Refining a minibinder against Immunity protein 35

The target, Immunity protein 35 from Actinomycetes or possibly one domain of it: MNDKTADLLDDVVSRLEKSIVARDCPAIVVLDGDRRLVLSDFDYQRDEATAAAFETRAAVKAHEIGATRWVLAVPQVWVFIPPSTVAMRAVSNHPLREGEQEAITWMSCDKDDGVDYGRVPYARRPSGEPVFDDPEVFTVGVRPHETMPGFTLLQAYLTNEPGGPTHV

The starting binder, 75 residues long: KTKLVIKETDSDVLLSPEEVEKLKEFLKKRFPEVYDEFLKFYEEYVKKNGSGEIPPKQFSVVDDGIEYPFVKLNN

Predicted complex (target, then binder):
Amino acid sequence: MNDKTADLLDDVVSRLEKSIVARDCPAIVVLDGDRRLVLSDFDYQRDEATAAAFETRAAVKAHEIGATRWVLAVPQVWVFIPPSTVAMRAVSNHPLREGEQEAITWMSCDKDDGVDYGRVPYARRPSGEPVFDDPEVFTVGVRPHETMPGFTLLQAYLTNEPGGPTHV
Amino acid sequence: KTKLVIKETDSDVLLSPEEVEKLKEFLKKRFPEVYDEFLKFYEEYVKKNGSGEIPPKQFSVVDDGIEYPFVKLNN
């Protein structure tokens, strides 16, 4: 991840953290091209079709501004299955169960530096106030066919490039 | 209201048979209503494919309208 994409990650995470403090759970994308464009969707968590529609709109906007990089962030609940399997679910009003961890899930794309994936874990004080950790960067599987947030955006973004499709 | 959802995928990210055993333990504890159905599905999958390696994208659980897709991390 280069410095320009790291700045976008800081921007989108800061915006989403503020929303989470305000007890909201939007998806937020920051696109960087001819200008910086920020899109939010407070309905993203409803279902897969709603999420895919937002990510498709974001890809259209990325094309319109000639975006060379973007970062999508979505609040989720992670359920760990040792050693390295995770179930990822939408946030809800239900109490956390054993093994569930609130986290911001994020994906970045940069034309020069490729795709990165990670999370920002957070926990709540007894008052309900969230306390956020530093961003964790990790390699998600080598294929863009995962059902995780950002794969629809990535597929549509790569398909809409003027020079034809490129693989990540 | 817990359902097992079988999906089509061309993912080549695979769970090992050992990782599937851990997933079975998780399903038995967390989503017991789909456990037997998953066992039957996996047995048929192994027969058809000749391998116990399965993409985690091949299935998910939906519980009270909330989907639980599975992902293998490469940390």

The site centers on a target strand, where Ser84, Val86 and Met88 form backbone hydrogen bonds with the binder's third strand. Nearby, the target offers hydrophobic side chains such as Val79, Ile81 and Phe138, and charged ones such as Glu48, Arg89 and Arg97. All structures and binding effects described here are computed rather than measured.

1. The first mutant combines p.Lys57Leu and p.Ile66Arg. The binder's loop residue Lys57 lies against target His145, Glu146 and Thr147, while Ile66, on the third strand, touches target Arg89. In terms of predicted binding, the pair makes the binder far inferior to the running best, the starting design. No reliable bound arrangement emerges. An arginine may repel target Arg89, but the two mutations cannot be separated.

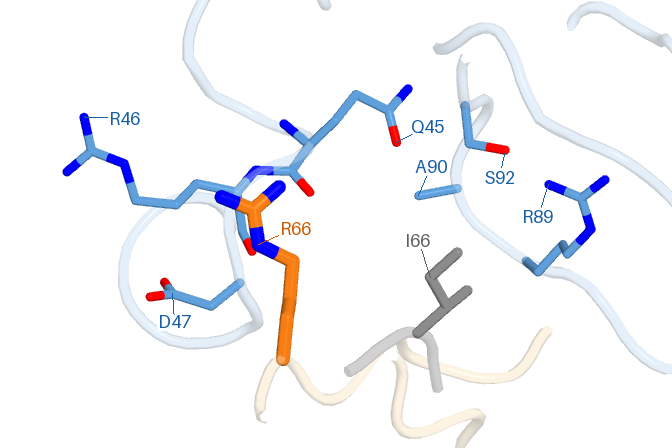
Here p.Ile66Arg is overlaid on the earlier pose near target Arg89 and Ser92, with the old side chain gray, the new one orange and target residues blue. Each close-up shows one of several predicted models, with close polar atoms joined by dashes; the description keeps to bonds found in a majority of the models.

2. The mutation p.Val13Asn changes a loop residue that grazes target Glu146. The binder bearing it is predicted to engage the target about as tightly as the running best does, and valine stays. The asparagine rests against target His145, while binder Lys7 loses its salt bridge to target Glu48, perhaps an even trade.

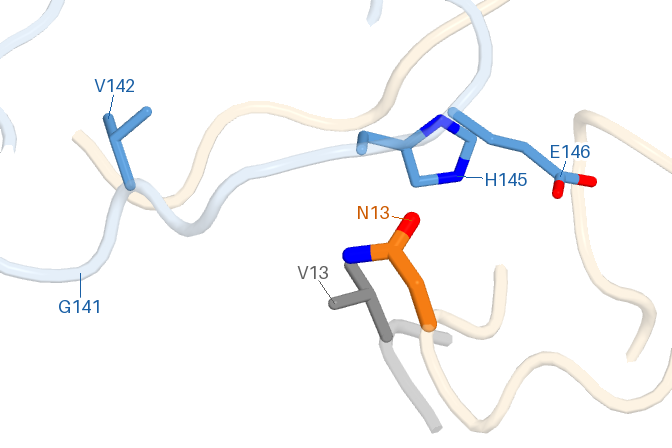
The p.Val13Asn mutation is shown with target His145 and Glu146.

3. Next come p.Glu19Arg, p.Lys57His and p.Glu67Val. The binder's helix residue Glu19 brushes target Pro83 and Ser84, Lys57 meets the target's His145 loop, and strand residue Glu67 sits near the like-charged target Glu48. These substitutions sharply reduce predicted affinity. The binder has no convincing placement, so any benefit from easing that repulsion seems outweighed, by what is unclear.

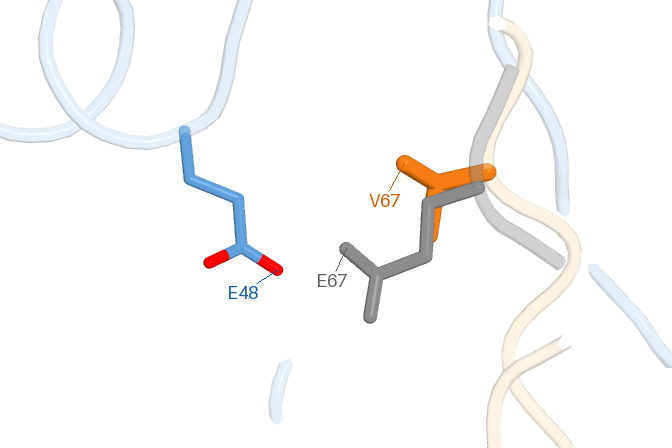
The p.Glu67Val mutation is overlaid on the earlier pose beside target Glu48.

4. This mutant pairs p.Val5Ile with p.Arg30Phe. Val5, on the binder's first strand, has no lasting target contact; helix residue Arg30 presses against target Arg97 and forms a salt bridge with target Glu100. Its modelled binding is on par with that of the running best, which stands. The phenylalanine contacts target Val79, Arg97 and Glu98, and packing grows elsewhere, possibly offsetting the lost salt bridges of binder Arg30 and Lys7.

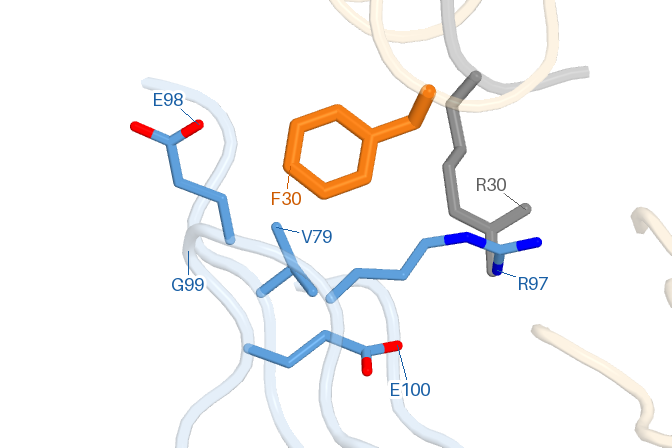
The p.Arg30Phe mutation appears among target Val79, Arg97, Glu98 and Glu100.

5. With p.Phe70Asp, an acid replaces a third-strand ring that rests on target Ile81 and Ala87. This form of the binder is expected to grip the target far less tightly. No dependable complex results, probably because a short, charged side chain cannot cover that hydrophobic patch and is costly to pull out of water.

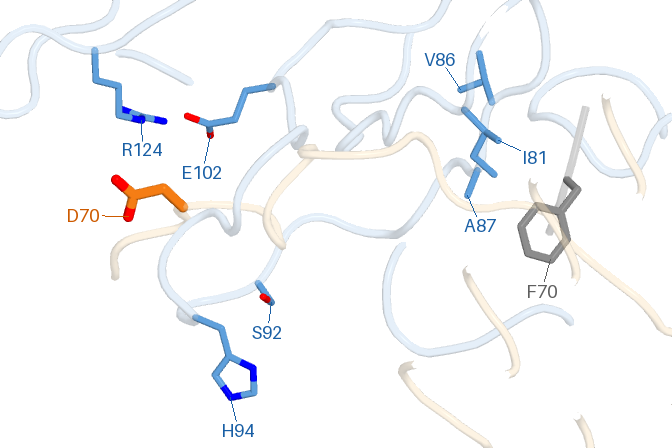
The p.Phe70Asp mutation is overlaid on the earlier pose near target Ile81 and Ala87.

6. Here p.Glu19Phe joins p.Pro69Phe and p.Leu73Asn. Binder Glu19 skims target Pro83 and Ser84. On the third strand, Pro69 pairs with target Met88, and Leu73 nestles against target Trp78, Val86 and Phe138. For binding, the trio is computed to be far inferior to the running best. The binder's position becomes uncertain. A polar asparagine in that hydrophobic cluster is a plausible cause, though not an isolated one.

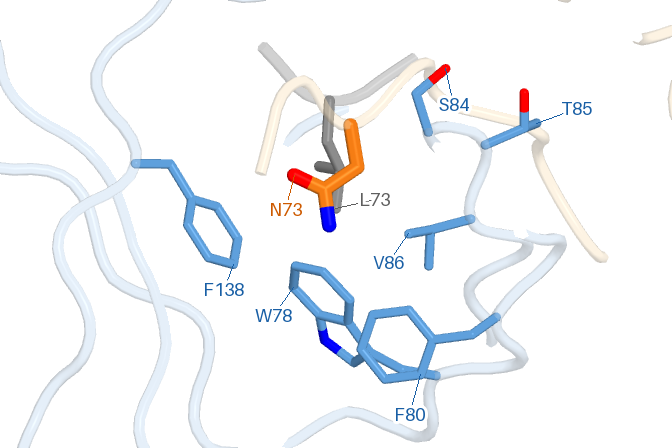
The p.Leu73Asn mutation is drawn with target Trp78, Val86 and Phe138.

7. This mutant carries p.Thr9Ser, p.Ile66Leu and p.Asn74Ser. The binder's loop residue Thr9 has no stable target contact, while strand residues Ile66 and Asn74 touch target Arg89 and Val140, respectively. The binder bearing all three is predicted to engage the target more tightly and becomes the running best. Leu66 keeps target Arg89 and adds Ser92, Ser74 makes only light contacts, and binder Pro69 gains target Thr147. Leucine's shape may fit better, but no single mutation can claim the gain.

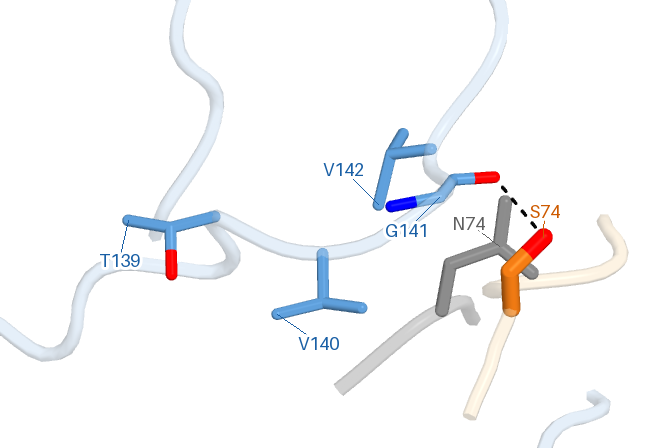
The p.Asn74Ser mutation appears beside target Thr139, Val140, Gly141 and Val142.

8. The mutation p.Lys29Glu reverses the charge of a helix residue that forms a salt bridge with target Glu98. The substitution is roughly neutral for predicted affinity and is not kept. The glutamate finds no steady partner, suggesting that the bridge contributes little, as is common for ion pairs in water.

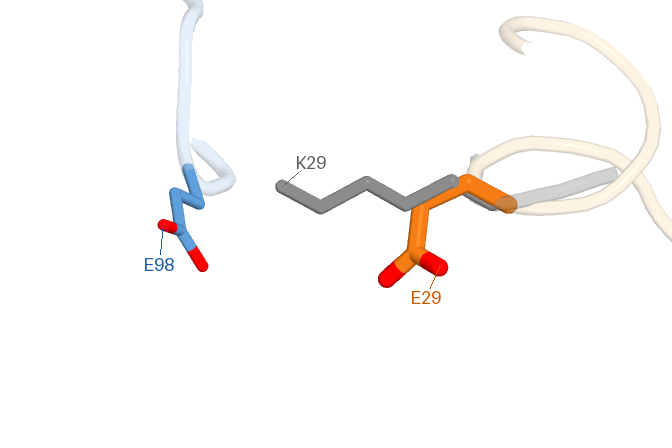
The p.Lys29Glu mutation is shown with target Glu98.

9. Now p.Phe26Met accompanies p.Lys57Phe. The binder's helix residue Phe26 covers target Val79 and Ile81, and Lys57 at this point forms a salt bridge with target Glu146. This mutant's computed binding is much weaker than that of the running best. It settles into no trustworthy pose. Flexible methionine may cover the patch less well than a ring, although the loop mutation could also be responsible.

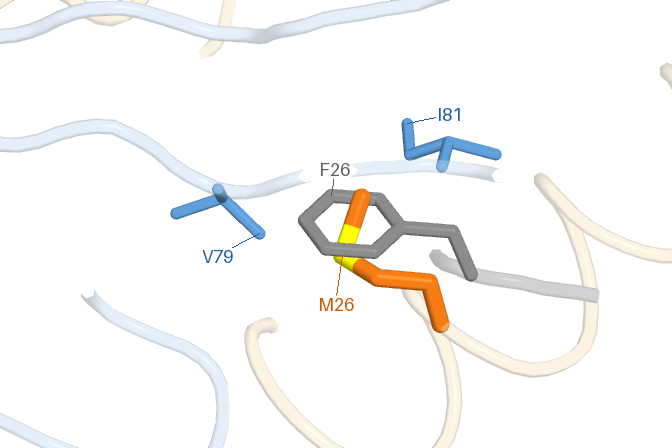
The p.Phe26Met mutation is drawn beside target Val79 and Ile81.

10. The pair p.Phe26Ile and p.Leu73Tyr alters the ring on target Val79 and Ile81 and the leucine against target Trp78, Val86 and Phe138. This form is predicted to grip the target far less tightly. Its new contacts cannot be read with confidence. Isoleucine may be too short for one patch, tyrosine too large for the other, or both.

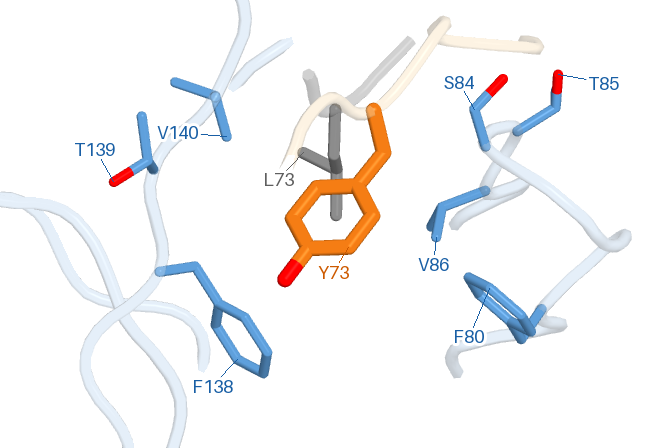
The p.Leu73Tyr mutation appears with target Phe80, Val86 and Phe138.

11. On its own, p.Lys57Asn replaces the loop lysine paired with target Glu146. In terms of predicted binding, it makes the binder superior to the running best and is carried forward. The asparagine only grazes target His145 and Glu146, so contacts do not explain the gain. A short polar residue may simply suit the loop's shape.

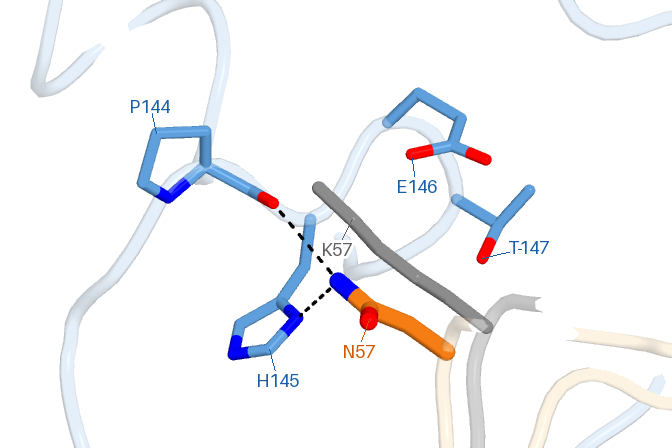
The p.Lys57Asn mutation is shown near target His145, Glu146 and Thr147.

12. The mutation p.Lys29His changes a helix lysine that now only brushes target Glu98. The binder bearing it is expected to engage the target about as tightly as the running best does, and lysine stays. Histidine makes the same faint contact, again suggesting a peripheral position.

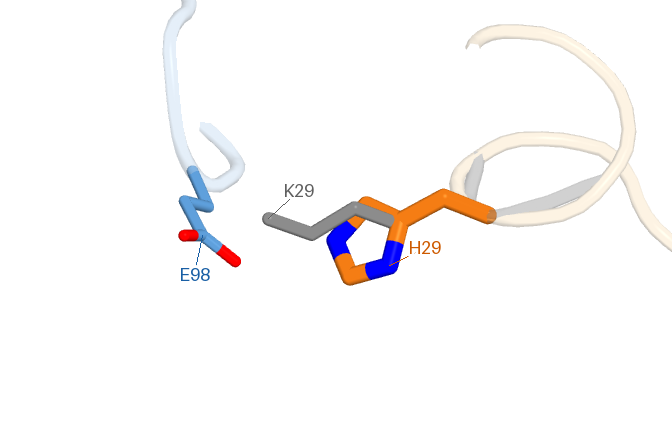
The p.Lys29His mutation is drawn beside target Glu98.

13. With p.Leu66Phe, a ring replaces the leucine lying on target Arg89 and Ser92. The substitution greatly reduces computed affinity. Phenylalanine keeps both neighbors and reaches target His94, but binder Pro69 loses its packing against target Met88. The extra bulk may nudge the paired strand out of its preferred fit.

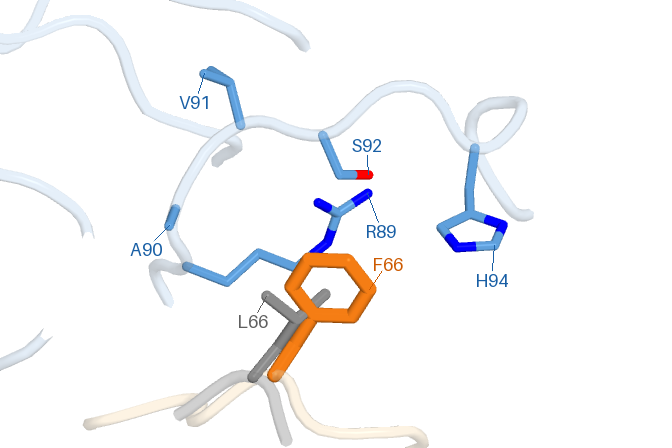
The p.Leu66Phe mutation appears with target Arg89, Ser92 and His94.

14. This mutant combines p.Asn57Leu, p.Glu67His and p.Lys72Asn. Binder Asn57 skims target His145 and Glu146, Glu67 lies near target Glu48, and strand residue Lys72 grazes target Ser84 and Thr85. Its predicted binding is far weaker than that of the running best. Leu57 meets target His145, His67 hydrogen-bonds to target Glu48, and Asn72 bonds to target Ser84 and His145, while binder Leu66 loses target Ser92. These contacts hardly explain the drop; giving up the favorable Asn57 may contribute.

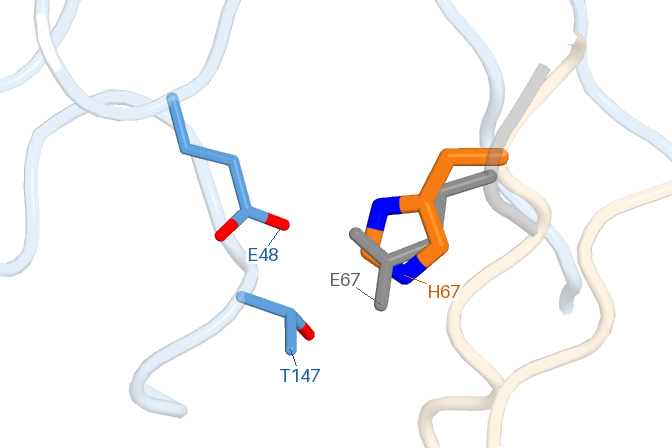
The p.Glu67His mutation is shown with target Glu48 and Thr147.

15. The mutation p.Leu73Lys puts a charge where leucine meets target Trp78, Val86 and Phe138. This form is modelled to grip the target less tightly. Lysine retains the backbone bond to target Ser84 and lies along target Phe80 and Val86, but no longer packs against the other two rings. Its hydrocarbon stem probably replaces leucine only in part.

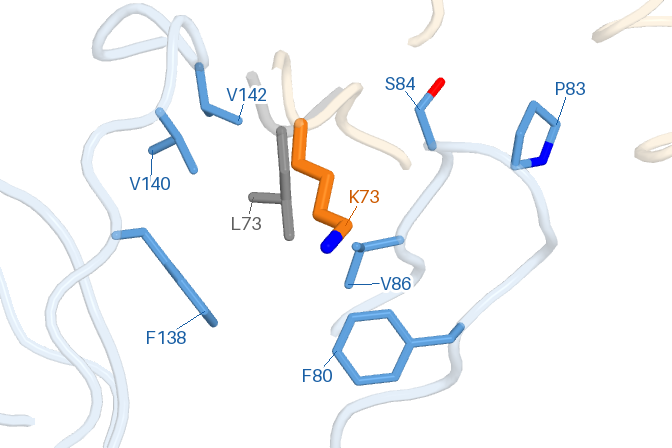
The p.Leu73Lys mutation is drawn among target Phe80, Ser84, Val86 and Phe138.

16. Here p.Lys22Arg comes with p.Pro69Phe. The binder's helix residue Lys22 brushes target Ile81 and Pro82, while Pro69 touches target Met88 and Thr147. In terms of predicted binding, the pair makes the binder far superior to the running best, and both are kept. Arg22 still makes only light contacts. Phe69 retains target Thr147 and the backbone bond to Met88. Elsewhere in the binder, Val13 gains target Val142, Asp12 loses its salt bridge to target Arg143, and Tyr68 leaves target Ala87. Replacing proline may regularize the strand, a benefit that other mutations could mask in mutant 6, but neither change is tested alone.

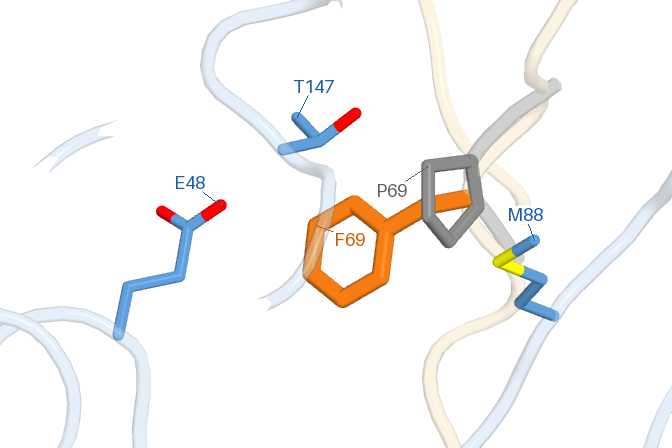
The p.Pro69Phe mutation appears with target Glu48, Met88 and Thr147.

The overall best is mutant 16, which carries p.Thr9Ser, p.Lys22Arg, p.Lys57Asn, p.Ile66Leu, p.Pro69Phe and p.Asn74Ser. Its interface is confidently modelled, and its predicted binding is far stronger than the starting design's.

Its sequence: KTKLVIKESDSDVLLSPEEVERLKEFLKKRFPEVYDEFLKFYEEYVKKNGSGEIPPNQFSVVDDGLEYFFVKLSN

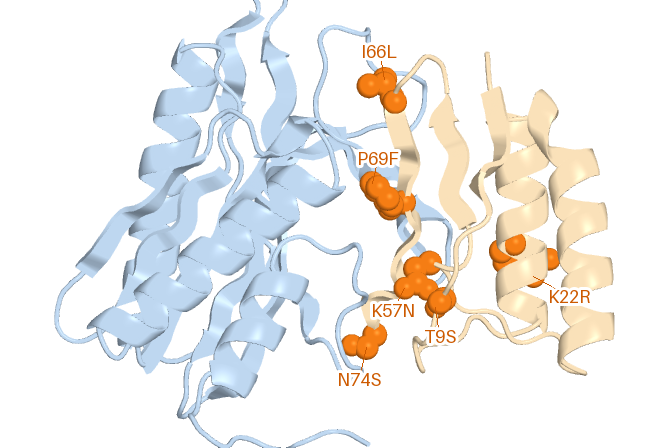
The whole final complex shows the target in pale blue, the binder in pale orange and side chains that differ from the start as orange spheres.

The predictions favor a binder strand whose positions 69, 71 and 73 pair with the backbone of target Met88, Val86 and Ser84, supported by hydrophobic side chains. Binder Phe70 covers target Ile81 and Ala87, Val71 meets target Met88 and Met148, and Leu73 fits against target Phe80, Val86 and Phe138. From the helix, Phe26 covers target Val79 and Ile81. Around this core, the predictions favor asparagine at binder position 57, leucine over a ring at 66, and phenylalanine at 69 together with arginine at 22. Binder Tyr68 adds hydrogen bonds to target Arg89 and Glu100, and Ser74 to the target backbone at Thr139 and Gly141.

The computed results argue against an acid at binder position 70, lysine at 73 and extra bulk at 66. Less certainly, because they arrive with other mutations, asparagine or tyrosine at 73 and loss of the ring at 26 are also best avoided. Peripheral salt bridges appear negotiable, and added contacts seem worth less than a well-seated strand.